# Designing a minibinder for glycine cleavage system H protein

The target is the lipoyl-binding domain of glycine cleavage system H protein from *Dinoroseobacter shibae*.

Target sequence: TATIGITKHAAEQLGEVVFIELQPEGETFVKGDEIGVVESVKAASDIFAPVTGEILEANAALVETPAELNEDPEGNSWLYKIK

Starting binder: QLKRKSREEMYEELKEAGAVEPQLIVEDEEYDEYLRRLFRDFEEEYGEYAIIYYDEDEDAWVFYAIKGNKARMVNLRRKEDEEKRRKKNQ

Backbone model:
């Protein structure tokens, strides 16, 4: 399995995150697909799949509290667990 | 001449393309497989446009390409290295 998140630099560049949209568990994706959206006060940006795979878990808690992405982008604020 | 882009230049191109750079954290057992997949994927799709290197400051492999007005970047980190970074930064 693997974990998809965004880099600390990406979180800093986004600014305050106000909205996150993720795909549901069980969806498959191909490398380069848009698999989510992160919206900050500055802009909306797409999340692209780093590899082809399947979503095992999407971080619903983060979707409910998007600003957590800014506080711990490389740790507890992961986006997906995949295979 | 083959000049590498700076990390700042790559970030600016991603921002202009409306993309958020993903980070992929993988278990130690799967690290070599994901590394090989990313090498293959970027070389096959982007060829000479691909920039691939290990960033010792971030403890991550960087895979980057821009072709036309589309930019893609992936940072690959081993879970063990991510855990060491978190402890170091506490």
């Amino acid at each position: 399995t693997a974990t998809i998140g965004i880099t600390k630099h990406a979180a800093e560049q986004l600014g305050e995150v106000v909205f996150i949209e993720l795909q549901p568990e069980g969806e498959t994706f191909v490398k380069g697909d848009e698999i989510g959206v992160v919206e900050s006060v500055k802009a909306a940006s797409d999340i692209f799949a780093p590899v082809t795979g399947e979503i095992l878990e999407a971080n619903a808690a983060l979707v409910e509290t998007p600003a957590e992405l800014n506080e711990d982008p490389e740790g507890n604020s992961w986006l997906y667990k995949i295979k | 001449q083959l000049k590498r882009k700076s990390r700042e230049e790559m970030y600016e191109e991603l921002k202009e393309a409306g993309a958020v750079e993903p980070q992929l954290i993988v278990e130690d057992e799967e690290y070599d497989e994901y590394l090989r997949r990313l090498f293959r994927d970027f070389e096959e799709e982007y060829g000479e446009y691909a920039i691939i290197y290990y960033d010792e400051d971030e403890d991550a492999w960087v895979f980057y390409a821009i072709k036309g007005n589309k930019a893609r970047m992936v940072n690959l980190r081993r879970k063990e290295d991510e855990e060491k970074r978190r402890k170091k930064n506490q």

All structures and binding outcomes here come from prediction, and none has been measured.

## The first strand and its flanking loops

What happens when the starting binder takes Glu21 to Pro, Glu30 to Arg and Arg72 to Lys? Predicted binding is much weaker, and the model finds no reliable placement for the binder. Glu21 had hydrogen-bonded to target Thr7 and Glu30 to the backbone of target Thr1, while Arg72 only grazed the target. Proline lacks a backbone NH and could disturb the pairing with Thr7, but this step cannot separate the substitutions.

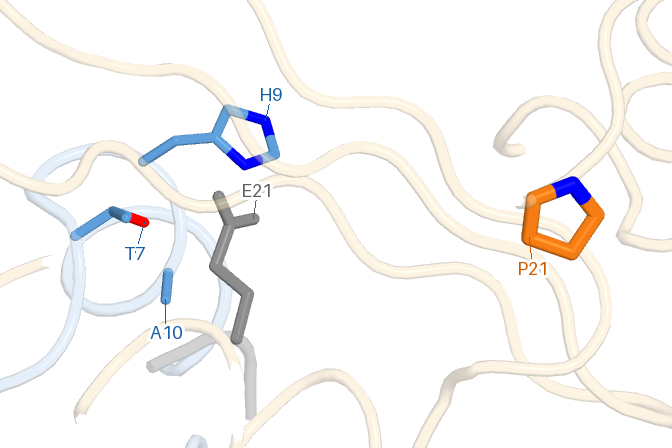
Glu21 to Pro, laid onto the earlier pose near target Thr7, His9 and Ala10, with the old side chain gray, the new one orange and target residues blue. Each close-up shows one of several predicted models, with close polar atoms joined by dashes; only those that persist from model to model count as bonds in the text.

How does the binder fare with Glu27 to Ile and Tyr34 to Phe? The modelled interface deteriorates sharply. Ile27 rests against target Ala2, and Phe34 keeps the tyrosine's contacts with target Ala2 and Val51. However, the binder shifts: its first strand makes new backbone bonds, while the loop at 18 to 20 loses hold of target Asp46, Phe48 and Ile6. Either substitution could be responsible.

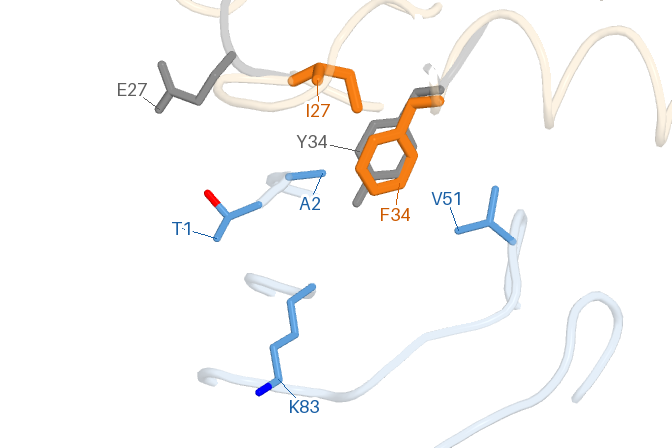
Tyr34 to Phe and Glu27 to Ile, with target Thr1, Ala2, Val51 and Lys83.

What follows from Val20 to Thr with Glu30 to Ser? The design is far less likely to bind, by the model, and has no dependable pose. Threonine puts a hydroxyl where valine met the nonpolar target Ile6, and serine may be too short to reach target Thr1 as Glu30 did. Both are plausible costs.

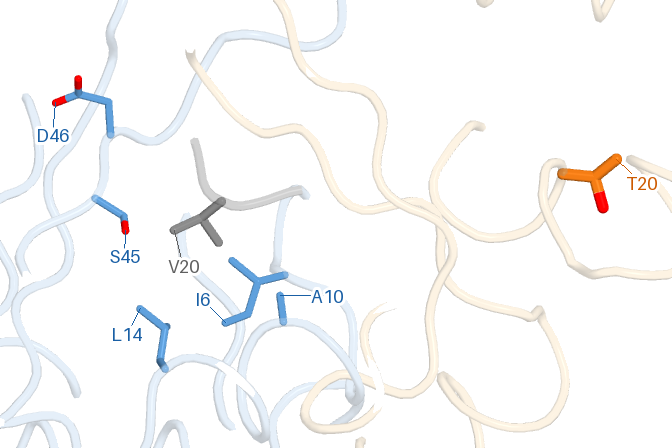
Val20 to Thr, laid onto the earlier pose near target Ile6, Ala10, Leu14 and Asp46.

What does Pro22 to Ile do alone? Predicted binding is stronger, and this becomes the running best. At the start of the binder's first strand, proline only skimmed the surface, whereas isoleucine nestles against target Ile47 and Pro50. A branched, strand-favoring side chain probably suits this hydrophobic patch. Binder Arg72 also gains a hydrogen bond to the backbone of target Ala49, though binder Val20 lets go of target Ile6 and Asp46.

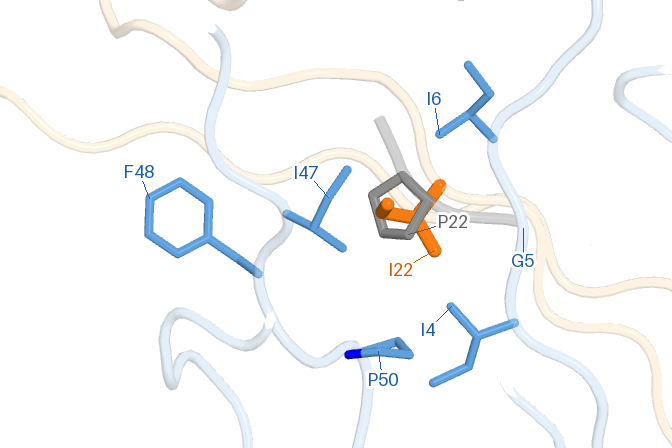
Pro22 to Ile, with target Ile4, Ile6, Ile47, Phe48 and Pro50.

Does Glu27 to Asp, in the loop after that strand, matter? Predicted binding is about the same, so the running best stands. Glutamate hardly reached target Thr1, while aspartate hydrogen-bonds to both its backbone and its side chain. These new bonds bring no clear gain by themselves.

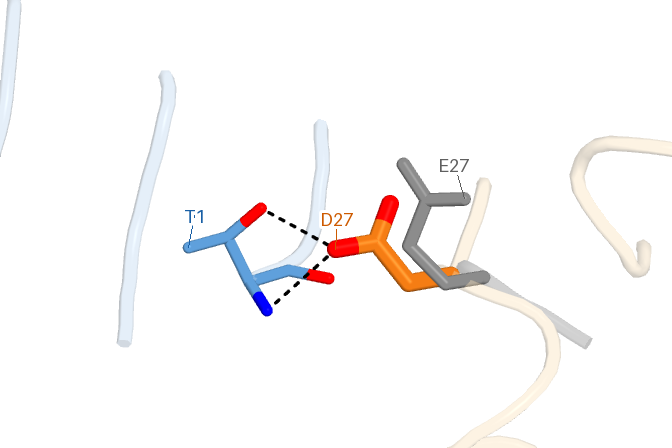
Glu27 to Asp beside target Thr1.

What comes of Gln23 to Tyr, Arg72 to Met and Arg86 to Lys? The modelled interface is no better or worse overall. Tyr23 keeps the backbone pairing with target Gly5, spreads along target Thr3 to Thr7 and hydrogen-bonds to the backbone of target Pro73. Met72 trades hydrogen bonds for packing on target Phe48, Ala49 and Pro50. Lys86 loses arginine's salt bridge to target Asp72, and binder Ile22 slips off target Ile47. Gains and losses may cancel, and nothing is kept.

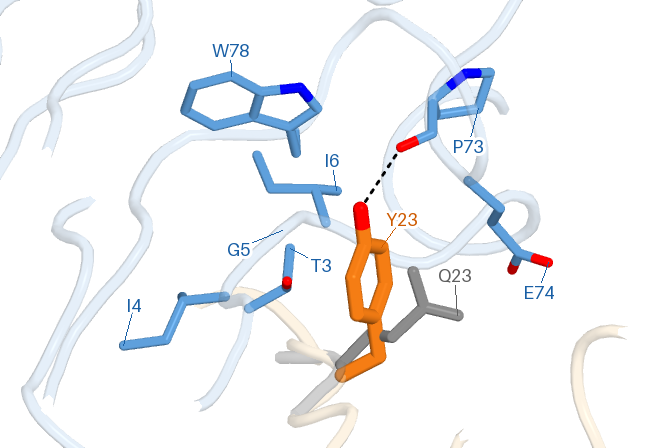
Gln23 to Tyr, with target Thr3, Ile4, Gly5, Ile6, Pro73 and Glu74.

How do Tyr11 to Asn, Ala19 to Asn and Glu21 to Phe affect the running best? They are predicted to impair binding severely. In the binder's first helix, Asn11 gives up tyrosine's contact with target His9. Asn19 only brushes target Phe48, and Phe21 keeps the backbone pairing with target Thr7 but cannot make glutamate's side-chain bond. Binder Gly18 also parts from target Asp46, so the damage may be shared across this region.

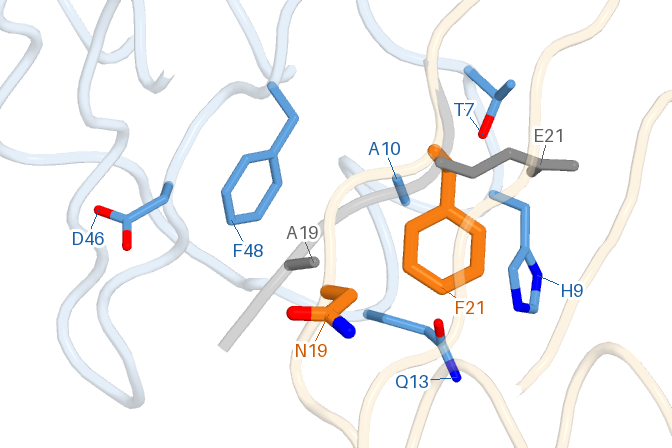
Glu21 to Phe and Ala19 to Asn, with target Thr7, His9, Asp46 and Phe48.

What about Gln23 to Tyr and Arg72 to Met, with Arg86 left in place? Predicted binding is essentially unchanged, and the pair is not adopted. Tyr23 and Met72 make the same contacts as before, and binder Ile22 again leaves target Ile47. Since the outcome is similar with Arg86 or Lys86, the bridge to target Asp72 appears to matter little here.

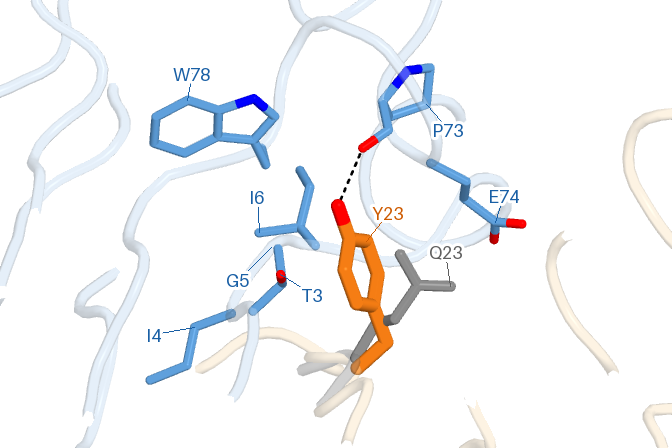
Gln23 to Tyr, with target Thr3, Gly5, Ile6, Pro73, Glu74 and Trp78.

What results from combining Gln23 to Val with Glu27 to Asp? The modelled interface improves, and both enter the running best. Val23 retains the backbone bond to target Gly5 and lies against Gly5 and Ile6. Asp27 bonds to target Thr1, and binder Arg77 gains a salt bridge to target Glu74. Asp27 alone was neutral, which points to the compact, strand-favoring valine, acting by itself or together with aspartate.

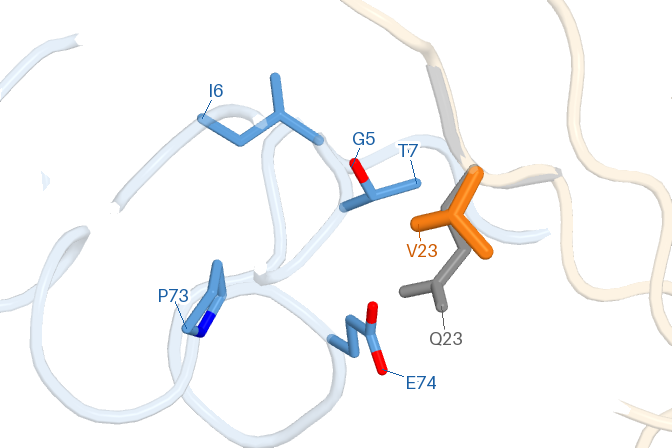
Gln23 to Val, with target Gly5, Ile6, Thr7, Pro73 and Glu74.

## The supporting strands and helices

Does Tyr54 to Phe, in the binder's second strand, make a difference? The design is about as likely to bind, by the model, and the running best stays. Neither ring has a lasting contact with the target. Binder Asp27 loses its bonds to the backbone of target Thr1, at no evident cost.

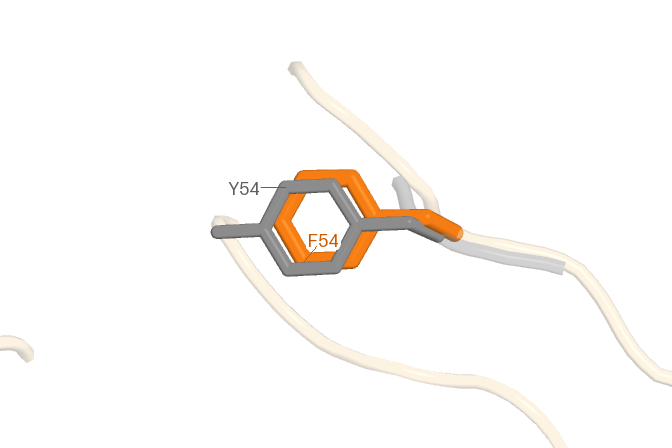
Tyr54 to Phe, with no target residue close enough to be drawn.

What is the effect of Val23 to Tyr, Leu24 to Met and Arg72 to Asp? The result is a poorer predicted binder. Tyr23 again covers a broad stretch of the target's strand, and Met24 touches target Val51 as well as Pro50. Asp72 exchanges backbone bonds with target Ala49 and Pro50 for a salt bridge to target Lys31, while binder Asp41 loses its own bridge to that lysine. The acids may compete, or valine may be missed, but wider contact evidently does not ensure a better prediction.

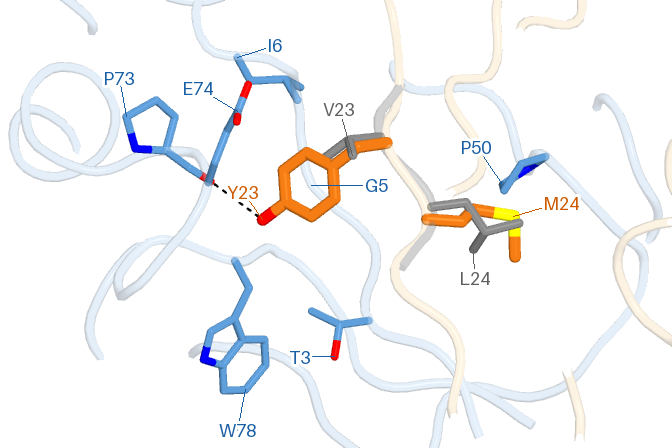
Val23 to Tyr and Leu24 to Met, with target Gly5, Ile6, Pro50, Pro73 and Glu74.

Where do Glu16 to Lys, Leu38 to Gln and Ile51 to Glu lead? They are predicted to improve binding, and all join the running best. In the binder's second helix, Leu38 had leaned on target Val51, whereas Gln38 offers its amide to the backbone of target Pro50. Binder Arg72 gives up its backbone bonds nearby and settles on target Phe48. Positions 16 and 51 make no steady target contact before or after, but could act through the binder's fold or charge, so Gln38 cannot take sole credit.

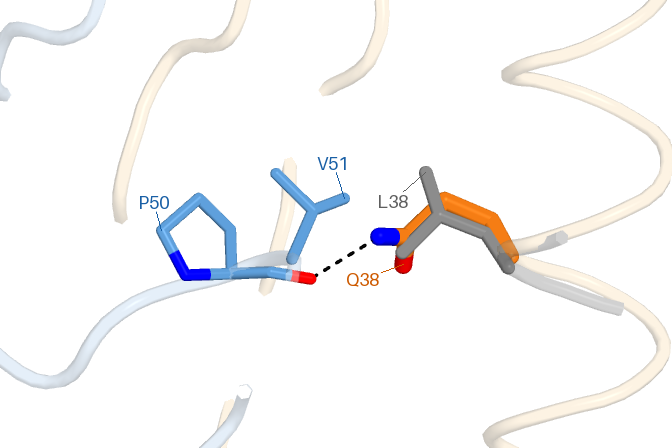
Leu38 to Gln, with target Pro50 and Val51.

## Along the strand pairing, from Thr7 to Thr1 of the target

How does the running best respond to Glu21 to Pro, Leu24 to Phe and Asn75 to Asp? Predicted binding becomes far weaker. Pro21 touches target Ala10 but loses the hydrogen bonds to target Thr7, and Asp75 also draws away from Thr7. Phe24 reaches beyond target Pro50 to Ala2, Ile4, Val51 and Ile82, while binder Gln38 loses its bond to Pro50. Both Pro21 designs fare badly, suggesting that the pairing with Thr7 matters, although neither isolates it.

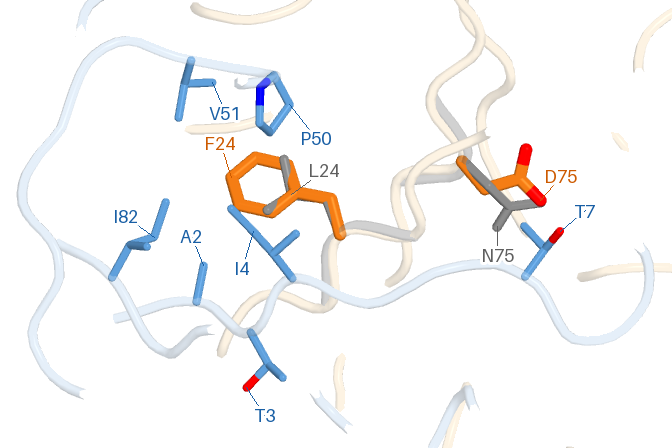
Leu24 to Phe and Asn75 to Asp, with target Ala2, Ile4, Thr7, Pro50, Val51 and Ile82.

What do Ala19 to Leu and Ile22 to Leu bring? The modelled interface deteriorates. Leu19 still meets target Phe48, and Leu22 still meets target Ile47 and Pro50. Elsewhere, binder Val23 leaves target Ile6, binder Arg85 loses its salt bridge to target Glu74, and binder Glu58 comes near that same acid. Added bulk at 19 or altered branching at 22 may nudge the binder out of place.

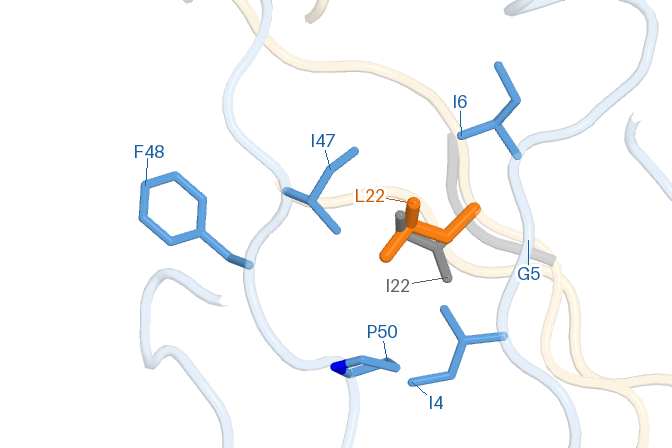
Ile22 to Leu, with target Ile4, Ile6, Ile47, Phe48 and Pro50.

How much does Glu8 to Ala, in the binder's first helix, change? Predicted binding holds level, and the substitution is not kept. Glutamate only grazed target His9 and Gln13, so there was probably little for alanine to lose.

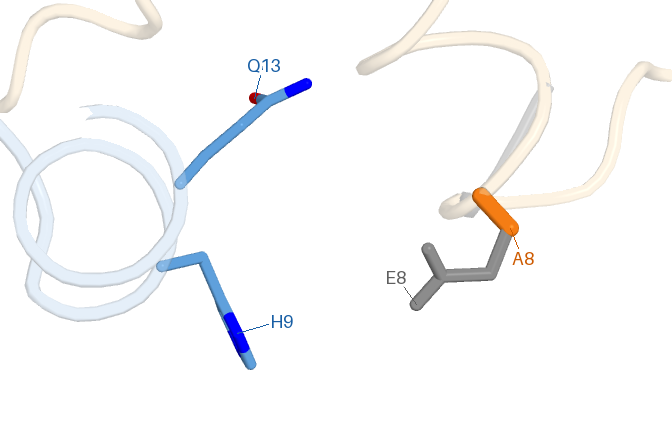
Glu8 to Ala, with target His9 and Gln13.

What happens with Glu21 to Asp and Gln38 to Phe? The design is less likely to bind, by the model. Asp21 preserves glutamate's contacts with target Thr7, while Phe38 replaces the hydrogen bond to target Pro50 with packing on Pro50 and Val51. Binder Val20 moves from target Ala10 and Leu14 to Ile6, and binder Ile22 leaves target Ile47. The lost bond or this rearrangement may be the cost.

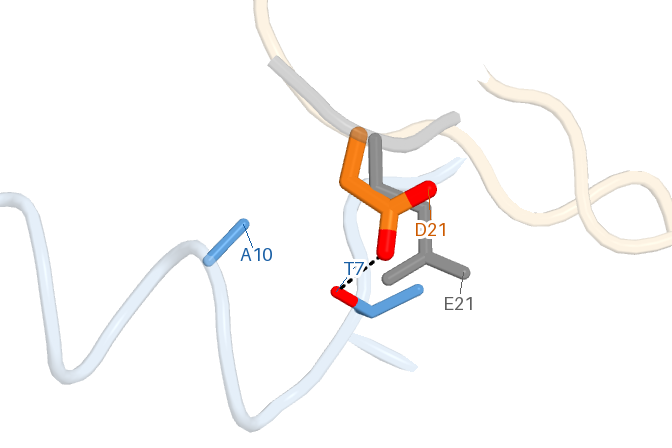
Glu21 to Asp, with target Thr7 and Ala10.

How do Asp27 to Glu and Arg72 to Met work together? They give a poorer predicted binder. Glu27 keeps the backbone pairing with target Thr1 but loses aspartate's other hydrogen bonds there. Met72 rests on target Phe48 as arginine did, and binder Glu45 loses its salt bridge to target Lys31. Aspartate's shorter reach may suit this design, though methionine could also contribute.

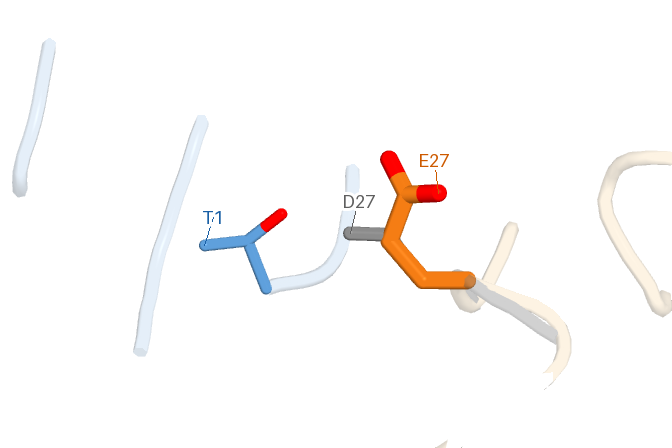
Asp27 to Glu beside target Thr1.

And Asp27 to Leu alone? Predicted binding is drastically weaker, with no trustworthy pose. Leucine's side chain cannot hydrogen-bond to target Thr1, but those bonds are unlikely to be the whole explanation, since earlier designs managed with a Glu27 that hardly touched it. Together with the Ile27 result, this suggests that the loop needs a polar, perhaps acidic, residue.

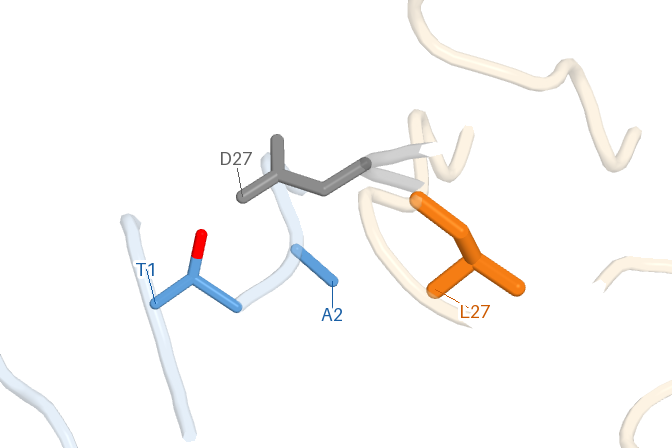
Asp27 to Leu, with target Thr1 and Ala2.

## The whole interface

The best design overall carries Glu16 to Lys, Pro22 to Ile, Gln23 to Val, Glu27 to Asp, Leu38 to Gln and Ile51 to Glu. It is a far better predicted binder than the start, and its interface is modelled with confidence.

Final binder: QLKRKSREEMYEELKKAGAVEIVLIVDDEEYDEYLRRQFRDFEEEYGEYAEIYYDEDEDAWVFYAIKGNKARMVNLRRKEDEEKRRKKNQ

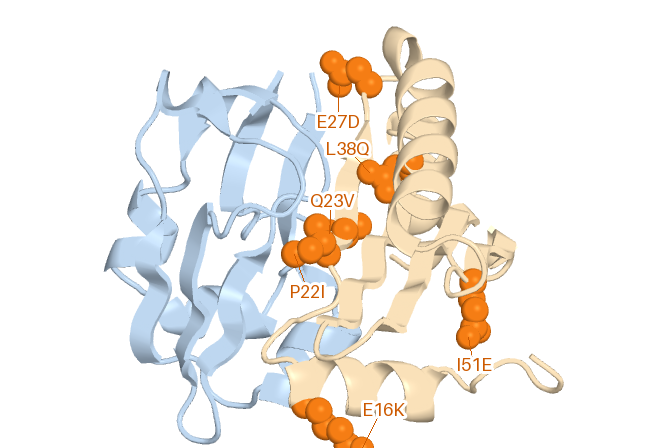
The final complex, with the target pale blue, the binder pale orange and side chains that differ from the start as orange spheres.

The predictions favor a binder that pairs its backbone with target Thr7, Gly5, Thr3 and Thr1, through positions 21, 23, 25 and 27. Along that stretch they favor compact, branched hydrophobic side chains: Ile22 against target Ile47 and Pro50, the clearest single gain, and Val23 against target Gly5 and Ile6. The ends suit polar residues, with Glu21 at target Thr7 and Asp27 at target Thr1. With less certainty, they favor a small Ala19 at target Phe48 and Gln38 bonding to target Pro50.

The predictions argue against hydrophobic residues at 27 and, from combined substitutions only, proline at 21 and changes to Glu30. Large aromatic rings at 23, 24 or 38 add contact, but no design carrying one improves predicted binding.